# Changes to a minibinder against elongation factor Tu

The target is elongation factor Tu from Gammaproteobacteria, possibly a single domain of it.

Target sequence: MSFTILAEVEVIKVEHKDCLARFASGARPTISYKGLEVSGSSFASCAINLGDVEEAFPGDKLEIEIGFLNPELHESLMYVGLEFGLYAGPWMIAKGTVSLLSNSI

Starting binder sequence: QDHYENVDAEGPLRVIFRDGVVAPMRARATRVRDIIYVTQNGVVFPIKAKAVDRIEVSDEYDYEKGEYIYDRIYRFAAN

The predicted pose of the binder on its target:
């Protein structure tokens, strides 16, 4: 259980004016990126760590750590500069770009 | 249509907005005053109750059709 990423993330205002997403460390949205489809699904579970930030709100731009249910899969697919989306329900709630790959030995 | 003006429910559900948008999710929906809080895996959607026509919740899966049955309905007033 060792692979995580750091990513620069923008929390987006979802496409519905009456529906705004917010989240804290421990949230488990789904992630999607080009290349994930080799797993047999376009989405995978992930877990968010905001560090010292208490909560993320639409419009925020922040660096976050993301962990994965199946870390070996994502380690084989992800690279610095990879763009991804975070989703909940039918909406993308955040956009991100991998800034660092972290692997604890 | 068994429930009006309130909700406290969890499961596969869909939020149906007055503008016709349908948002399916596996979530918990709880109304506190004028806000419906819909939470999915720690992601929170605070939604103005007046923007929501209804929330439909599934208590059963139809294995023959391969789909959830949305038979519990919570309706909300426009004002």
């Amino acid at each position: 259980m060792s692979f995580t990423i750091l990513a620069e993330v923008e929390v987006i205002k979802v496409e519905h004016k009456d529906c705004l997403a917010r989240f804290a460390s421990g949230a488990r949205p789904t992630i999607s990126y080009k290349g994930l489809e080799v797993s047999g699904s376009s989405f995978a579970s992930c877990a968010i760590n905001l560090g010292d930030v208490e909560e993320a709100f639409p419009g925020d731009k922040l660096e976050i750590e993301i962990g994965f249910l199946n870390p070996e899969l994502h380690e084989s697919l992800m690279y610095v500069g990879l763009e991804f989306g975070l989703y909940a329900g039918p909406w993308m709630i955040a956009k991100g770009t991998v800034s660092l790959l972290s692997n604890s030995i | 249509q068994d429930h009006y003006e309130n909700v406290d429910a969890e499961g596969p559900l869909r939020v149906i907005f007055r503008d016709g948008v349908v948002a399916p999710m596996r979530a918990r929906a709880t109304r506190v005053r004028d806000i419906i809080y819909v939470t999915q895996n720690g992601v929170v959607f605070p939604i103005k109750a007046k923007a929501v026509d209804r929330i439909e919740v599934s208590d059963e899966y139809d294995y023959e059709k391969g789909e959830y049955i949305y038979d519990r309905i919570y309706r909300f007033a426009a004002n």

All structures and outcomes here are computed, with each design judged by a score of its predicted interface and none by experiment.

## Design 1: F45I

Binder F45, in strand 5, touches target C19, A21, A88, W91 and I93. When it becomes isoleucine, computed binding goes down sharply, and the starting sequence remains the current lead. I45 still reaches target C19, A21 and W91 but loses A88 and I93. A short, branched side chain probably cannot span this hydrophobic patch as the phenyl ring does.

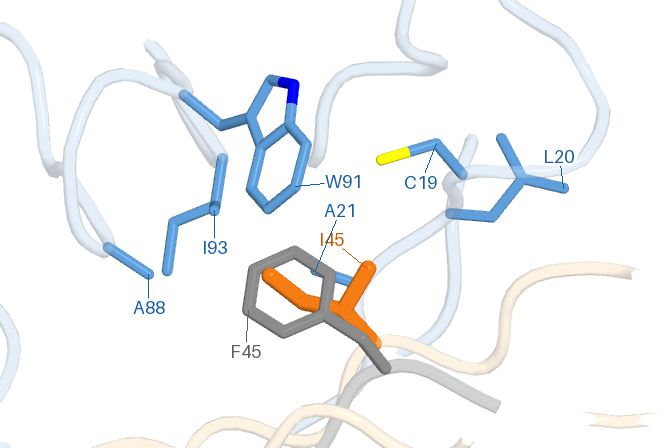
F45I, with the old side chain in gray, the new one in orange, and target C19, L20, A21, A88, W91 and I93 in blue. These views use one predicted model apiece and draw its polar contacts as dashes; some don't hold up in repeat predictions, and the text doesn't count them.

## Design 2: A23V

Valine replaces binder A23, a strand 3 residue resting against target P90 and W91. The change is predicted to destabilize the complex severely. The variant cannot be placed reliably on the target, so its contacts are unknown. One plausible reading is that the space beside the two target rings admits a methyl group but no branch.

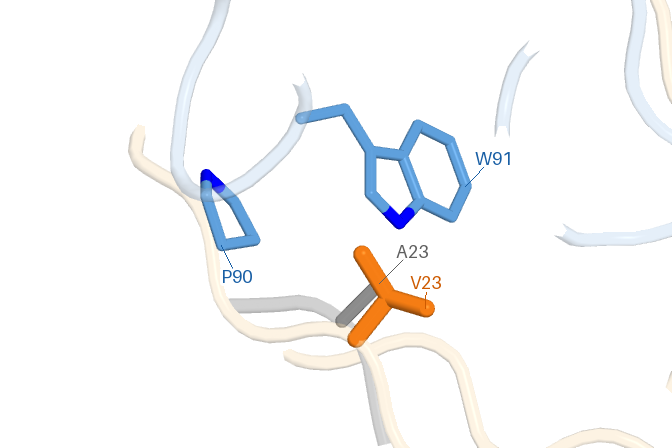
A23V beside target P90 and W91.

## Design 3: G42Q

Binder G42 lies in a loop and only grazes target R22, F23, A24 and A27. With glutamine here, the design is inferior by the score. Q42 does touch target A27 and hydrogen-bonds to the backbone of target G26. Glycine can adopt backbone angles that strain other residues, and losing that freedom may cost more than these contacts repay.

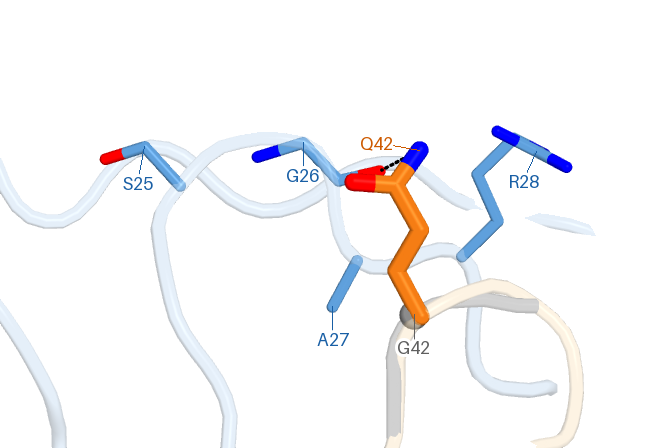
G42Q with target S25, G26, A27 and R28.

## Design 4: N41I

In the same loop, binder N41 lies against target R28 and shares a backbone hydrogen bond with it. Isoleucine at this position sends computed binding far down, leaving no dependable model of the complex. Although the hydrogen bond uses only main-chain atoms, a nonpolar, β-branched side chain may disfavor the loop shape that presents them.

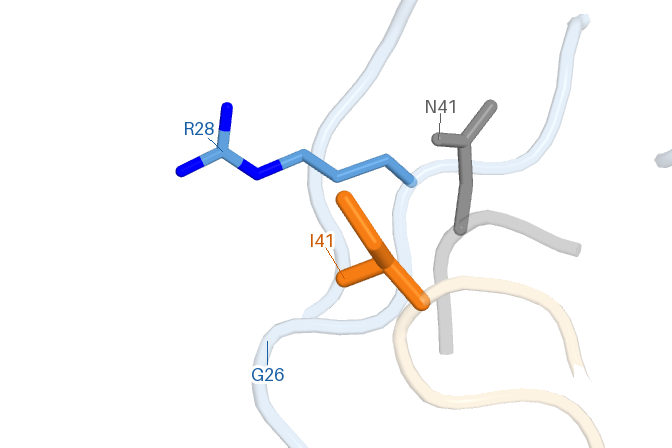
N41I near target G26 and R28.

## Design 5: Q40E

Binder Q40, in strand 4, hydrogen-bonds to the backbone of target G89. Changing it to glutamate is predicted to stabilize the complex, and this design becomes the current lead, so Q40E is carried forward.

E40 also bonds to the backbone of target G89, and the contacts alone do not explain the gain. A carboxylate can accept a stronger hydrogen bond from a backbone NH than a neutral amide can, which is one possible cause.

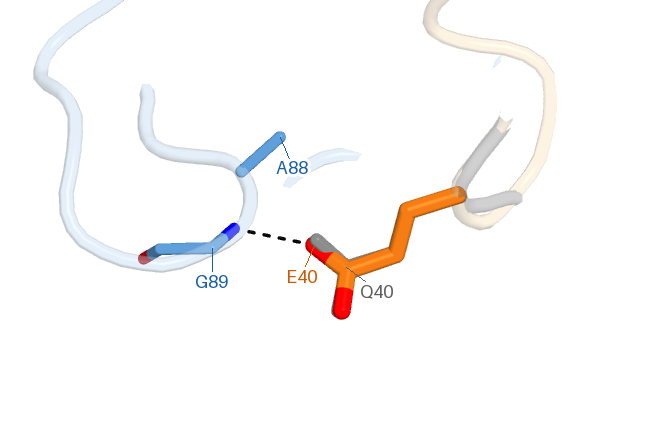
Q40E next to target A88 and G89.

## Design 6: I47R

Arginine takes the place of binder I47, which contacts target C19 from strand 5. The result is far inferior to the current lead by the score, and its position on the target is uncertain. A long, charged side chain is probably a poor substitute for a compact hydrophobic one that both covers the cysteine and favors a strand.

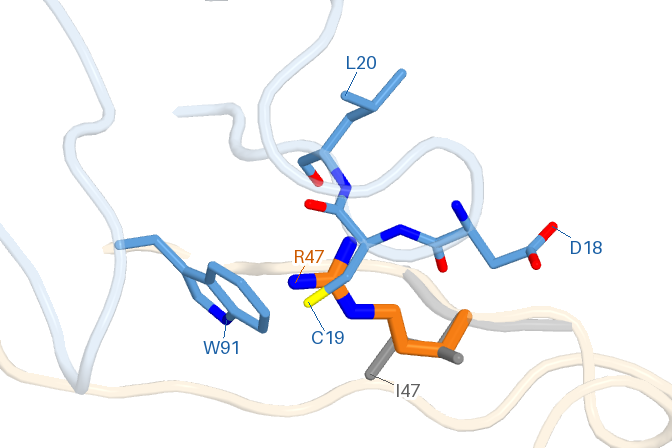
I47R laid onto the earlier design's pose, with target D18, C19, L20 and W91.

## Design 7: F45V

In the current lead, binder F45 meets target C19, L20, A21, A88, W91 and I93. Valine here is predicted to destabilize the complex greatly. No trustworthy arrangement of the two chains emerges. Valine is smaller still than the isoleucine of design 1, so it presumably leaves much of the same patch uncovered.

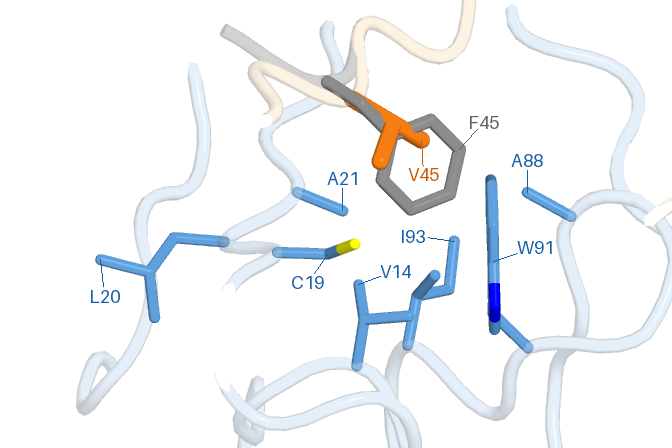
F45V among target V14, C19, L20, A21, A88, W91 and I93.

## Design 8: V44I

Binder V44, in strand 5, pairs with target R22 through a backbone hydrogen bond. On changing it to isoleucine, computed binding stays about level, and the current lead keeps valine. I44 makes the same bond. Both residues are β-branched and well suited to strands, which may be why they serve about equally.

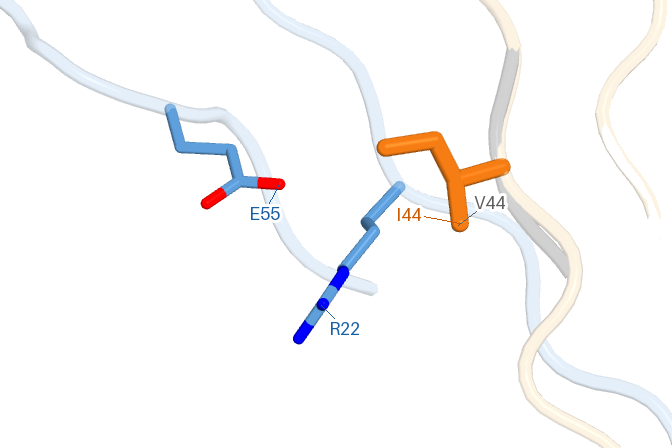
V44I with target R22 and E55.

## Design 9: D19T

Binder D19 is a loop residue that hydrogen-bonds to target H16. With threonine in its place, computed binding falls steeply, and the model gives no reliable binding geometry. A carboxylate is a good partner for a histidine NH, and threonine's neutral hydroxyl may lack the reach or charge to replace it. An altered loop shape could also contribute.

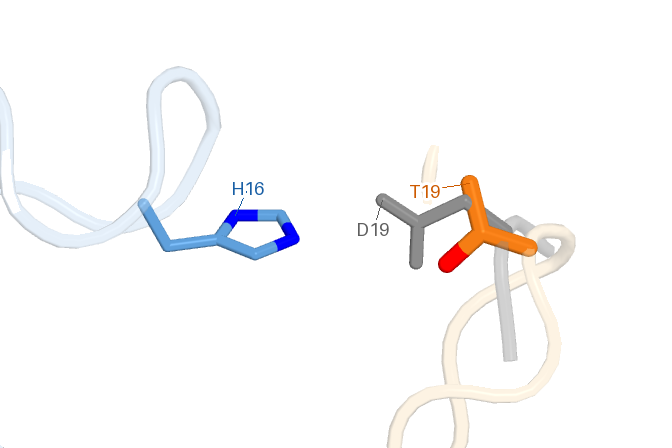
D19T superimposed on the earlier design's pose, beside target H16.

## Design 10: V22I

Isoleucine replaces binder V22, a strand 3 residue with no consistent contact to the target. The score scarcely distinguishes this design from the current lead, and the change is not kept. I22 likewise stays clear of the target, so its extra carbon apparently has little to act on.

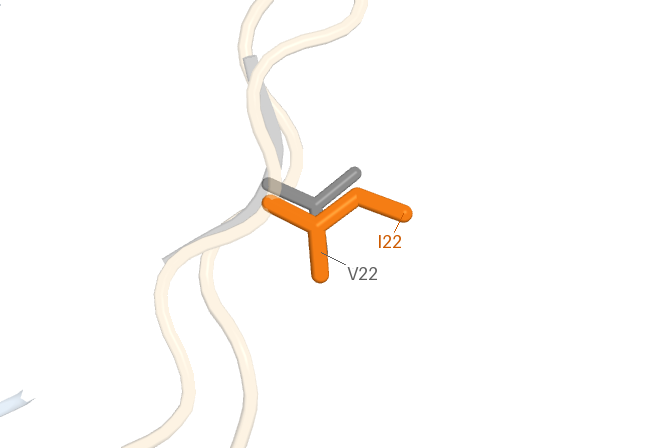
V22I, with no target residue near enough to be drawn.

## Design 11: V44A

Binder V44, the backbone partner of target R22, now becomes alanine. Computed binding goes down. The hydrogen bond survives in A44, so the explanation probably lies in the side chain. Taken with design 8, this suggests that β-branching or bulk helps hold the strand in a shape fit for pairing.

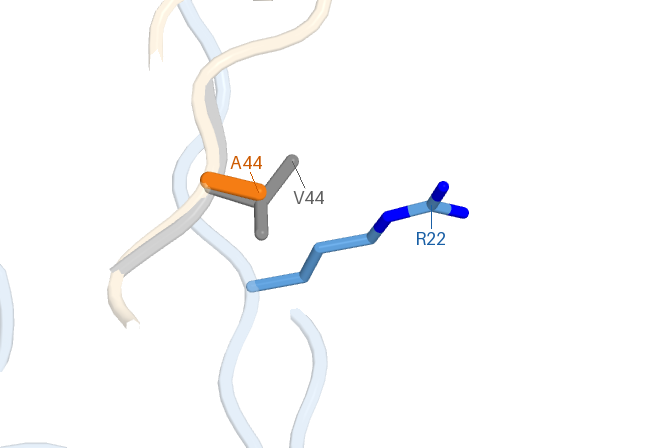
V44A opposite target R22.

## Design 12: V43F

From strand 5, binder V43 nestles against target A88 and I93. Phenylalanine at this position is predicted to destabilize the complex strongly, and the variant's contacts cannot be assigned with confidence. Binder F45 already touches both of those target residues, so a second ring may simply have no room.

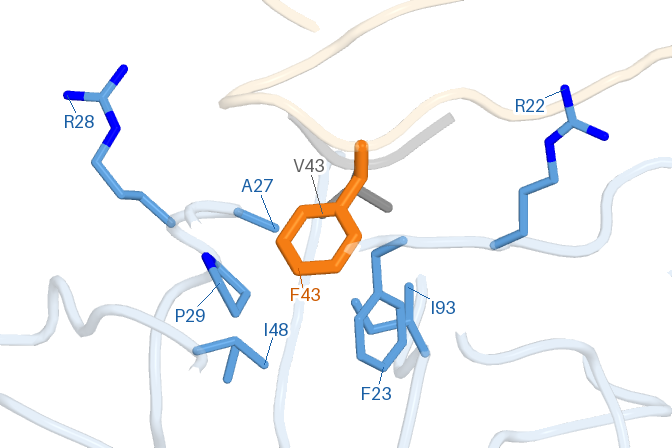
V43F laid onto the earlier design's pose, with target R22, F23, A27, R28, P29, I48 and I93.

## Design 13: A23T

Binder A23, next to target P90 and W91, changes to threonine. By the score, the design is greatly inferior. T23 still touches both target residues, so no lost contact accounts for the drop. Threonine and valine have similar shapes but different polarity, and the poor showing of both points to branched bulk as the likely problem.

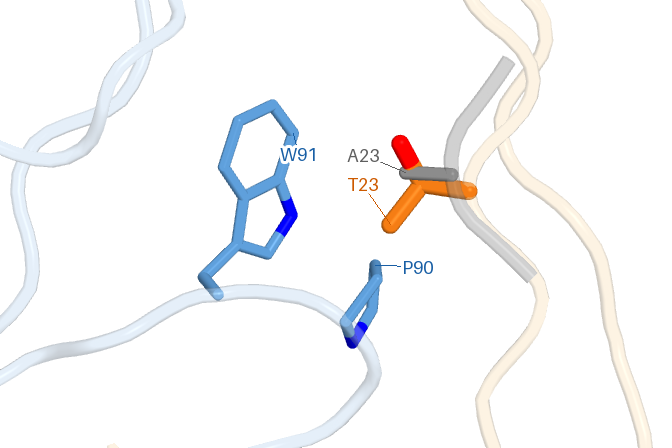
A23T against target P90 and W91.

## Design 14: F45I in the Q40E background

The change from design 1 is now made in the current lead, where binder F45 contacts target C19, L20, A21, A88, W91 and I93. Computed binding again drops a long way. I45 retains only target C19 and W91, while binder P46 gains a contact with target L20. Neither that contact nor binder E40 appears able to make up for the missing ring.

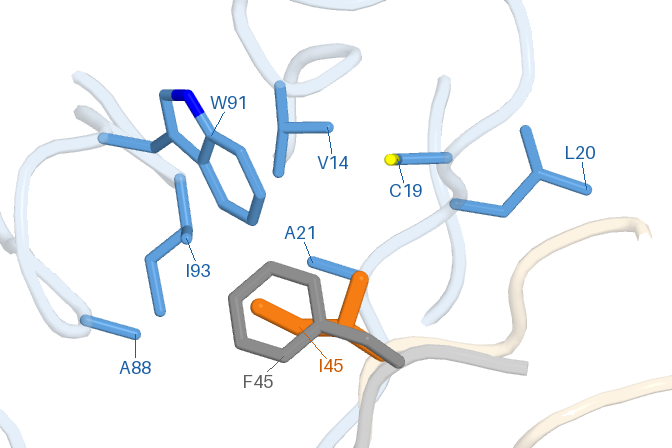
F45I with target V14, C19, L20, A21, A88, W91 and I93.

## Design 15: G42R

Arginine replaces binder G42, which in the current lead brushes target R22, F23 and A27. The change is predicted to destabilize the complex. R42 lies against target G26 and A27, yet, as with glutamine, closer contact brings no benefit. That a neutral and a charged side chain both fall short suggests that the loop prefers glycine's backbone freedom.

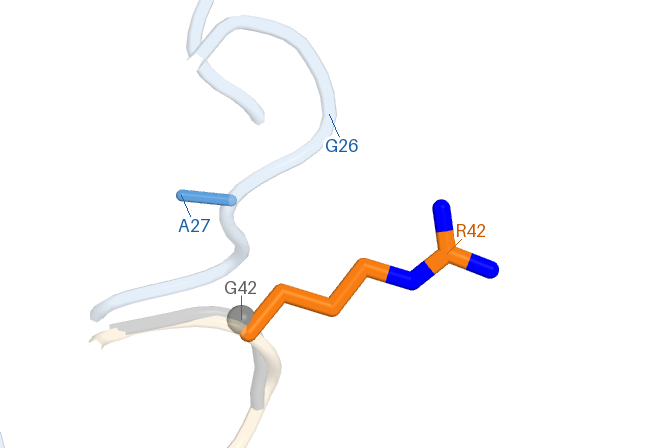
R42 from the change G42R, alongside target G26 and A27.

## Design 16: P46E

Binder P46 sits in strand 5 and makes only glancing contact with target D18 and L20. When it becomes glutamate, computed binding goes up. This design, carrying both Q40E and P46E, is now the current lead.

E46 forms a backbone hydrogen bond with target L20, lies against target L20 and R22, and makes a salt bridge to that arginine. Farther along the strand, binder K48 now touches target D18, forming both a backbone hydrogen bond and a salt bridge with it. Binder F17 loses its contact with target C19.

Proline has no backbone NH to donate, so it probably interrupts the pairing between the binder and target strands. Replacing it appears to let that pairing extend, while bringing opposite charges together. Only glutamate is tested here, so the benefit of removing proline cannot be separated from that of adding a carboxylate.

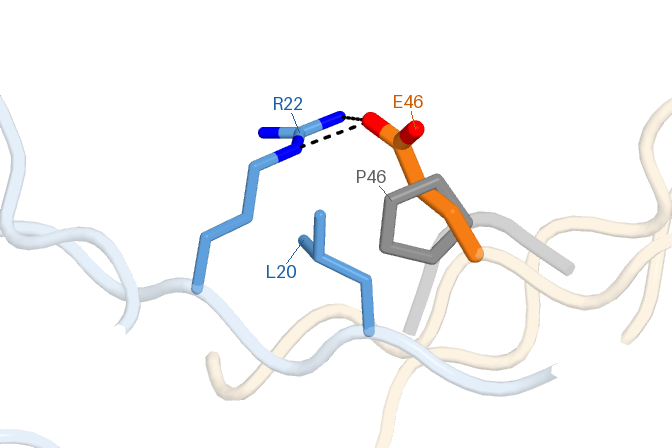
P46E with target L20 and R22.

## Design 17: N41D

Aspartate replaces binder N41, which touches target R28 and bonds to its backbone. The predicted stability of the complex is essentially unchanged, and the current lead keeps asparagine. D41 preserves both interactions but forms no salt bridge with the arginine. Its close resemblance to asparagine probably lets the loop keep its shape.

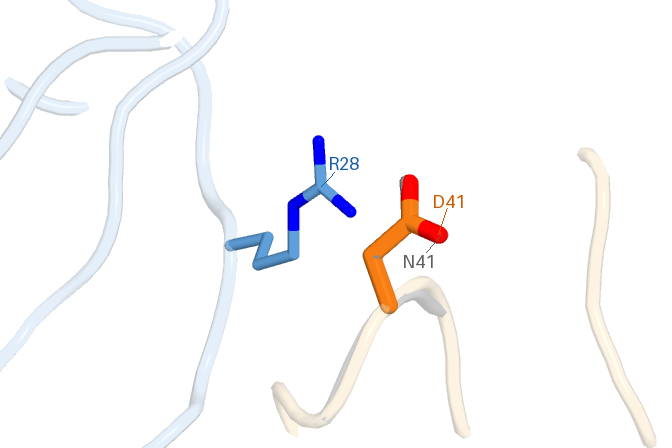
N41D beside target R28.

## Design 18: A51L

Binder A51, a loop residue in contact with target D18, becomes leucine. The design is far inferior by the score. L51 still touches target D18, but binder K48 loses its backbone hydrogen bond to that residue. The contacts of binder E46 with target L20 and of binder M25 with target G89 also disappear. The larger side chain may wedge the end of the paired strands apart and shift the binder as a whole.

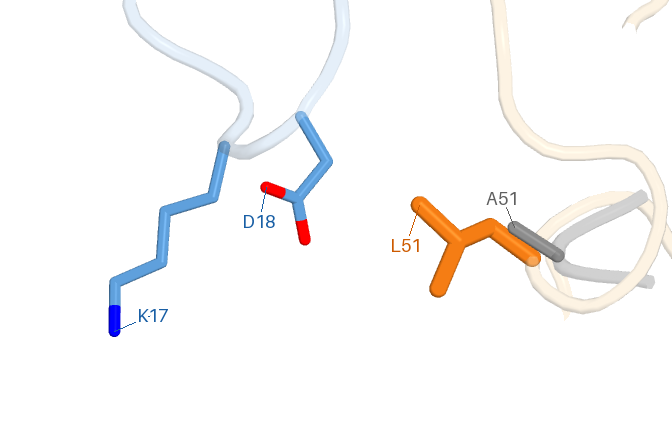
A51L near target K17 and D18.

## Design 19: N41E

Binder N41, the backbone partner of target R28, changes to glutamate. Computed binding holds roughly steady, and the change is not adopted. E41 keeps the contact and the backbone bond and adds a salt bridge to target R28. The cost of stripping water from two flexible, charged side chains and ordering them may cancel their attraction. Across its variants, this position seems to favor a polar residue without β-branching, with charge mattering little.

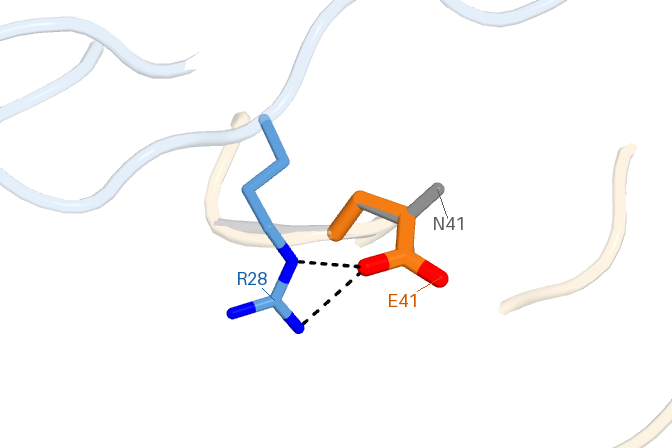
N41E beside target R28.

## The final design: Q40E and P46E

The best design overall is design 16, which carries Q40E and P46E. It is far superior to the starting binder by the score, and its interface is predicted with confidence.

Final binder sequence: QDHYENVDAEGPLRVIFRDGVVAPMRARATRVRDIIYVTENGVVFEIKAKAVDRIEVSDEYDYEKGEYIYDRIYRFAAN

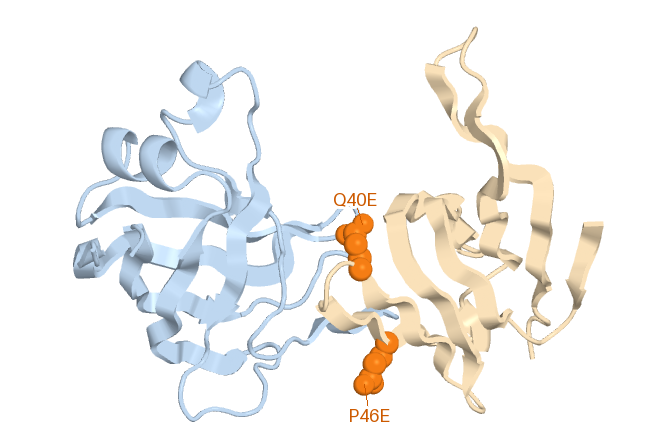
The whole final complex, with the target in pale blue, the binder in pale orange, and the side chains changed by Q40E and P46E as orange spheres.

## What this target wants from a binder

The predictions favor a binder that lays an uninterrupted strand along the target. Binder N41, V44, E46 and K48 make backbone hydrogen bonds to target R28, R22, L20 and D18, respectively. Binder position 44 does better with valine or isoleucine than with alanine, and position 46 with glutamate than with proline. Complementary charges accompany the pairing, with binder E46 meeting target R22 and binder K48 meeting target D18.

They also favor a closely fitted hydrophobic center. Binder F45 spans target C19, A21, A88, W91 and I93, and the smaller aliphatic residues tried there sharply lower computed binding. Around it, the preferred binder residues are compact and nonpolar: valine at 43, isoleucine at 47, and alanine at 23 against target P90 and W91. Binder F17, V21, P24 and M25 add contacts around target H16 and G89 to W91, though their preferences are untested.

At the edges, the predictions favor binder aspartate at 19 for target H16, glutamate at 40 for the backbone of target G89, a polar residue at 41 and glycine at 42. The changes to avoid in the binder are added bulk at 23, 43 or 51, arginine at 47, isoleucine at 41, threonine at 19 and long side chains at 42. Extra contacts from the loop at 41 and 42 do not in themselves raise computed binding.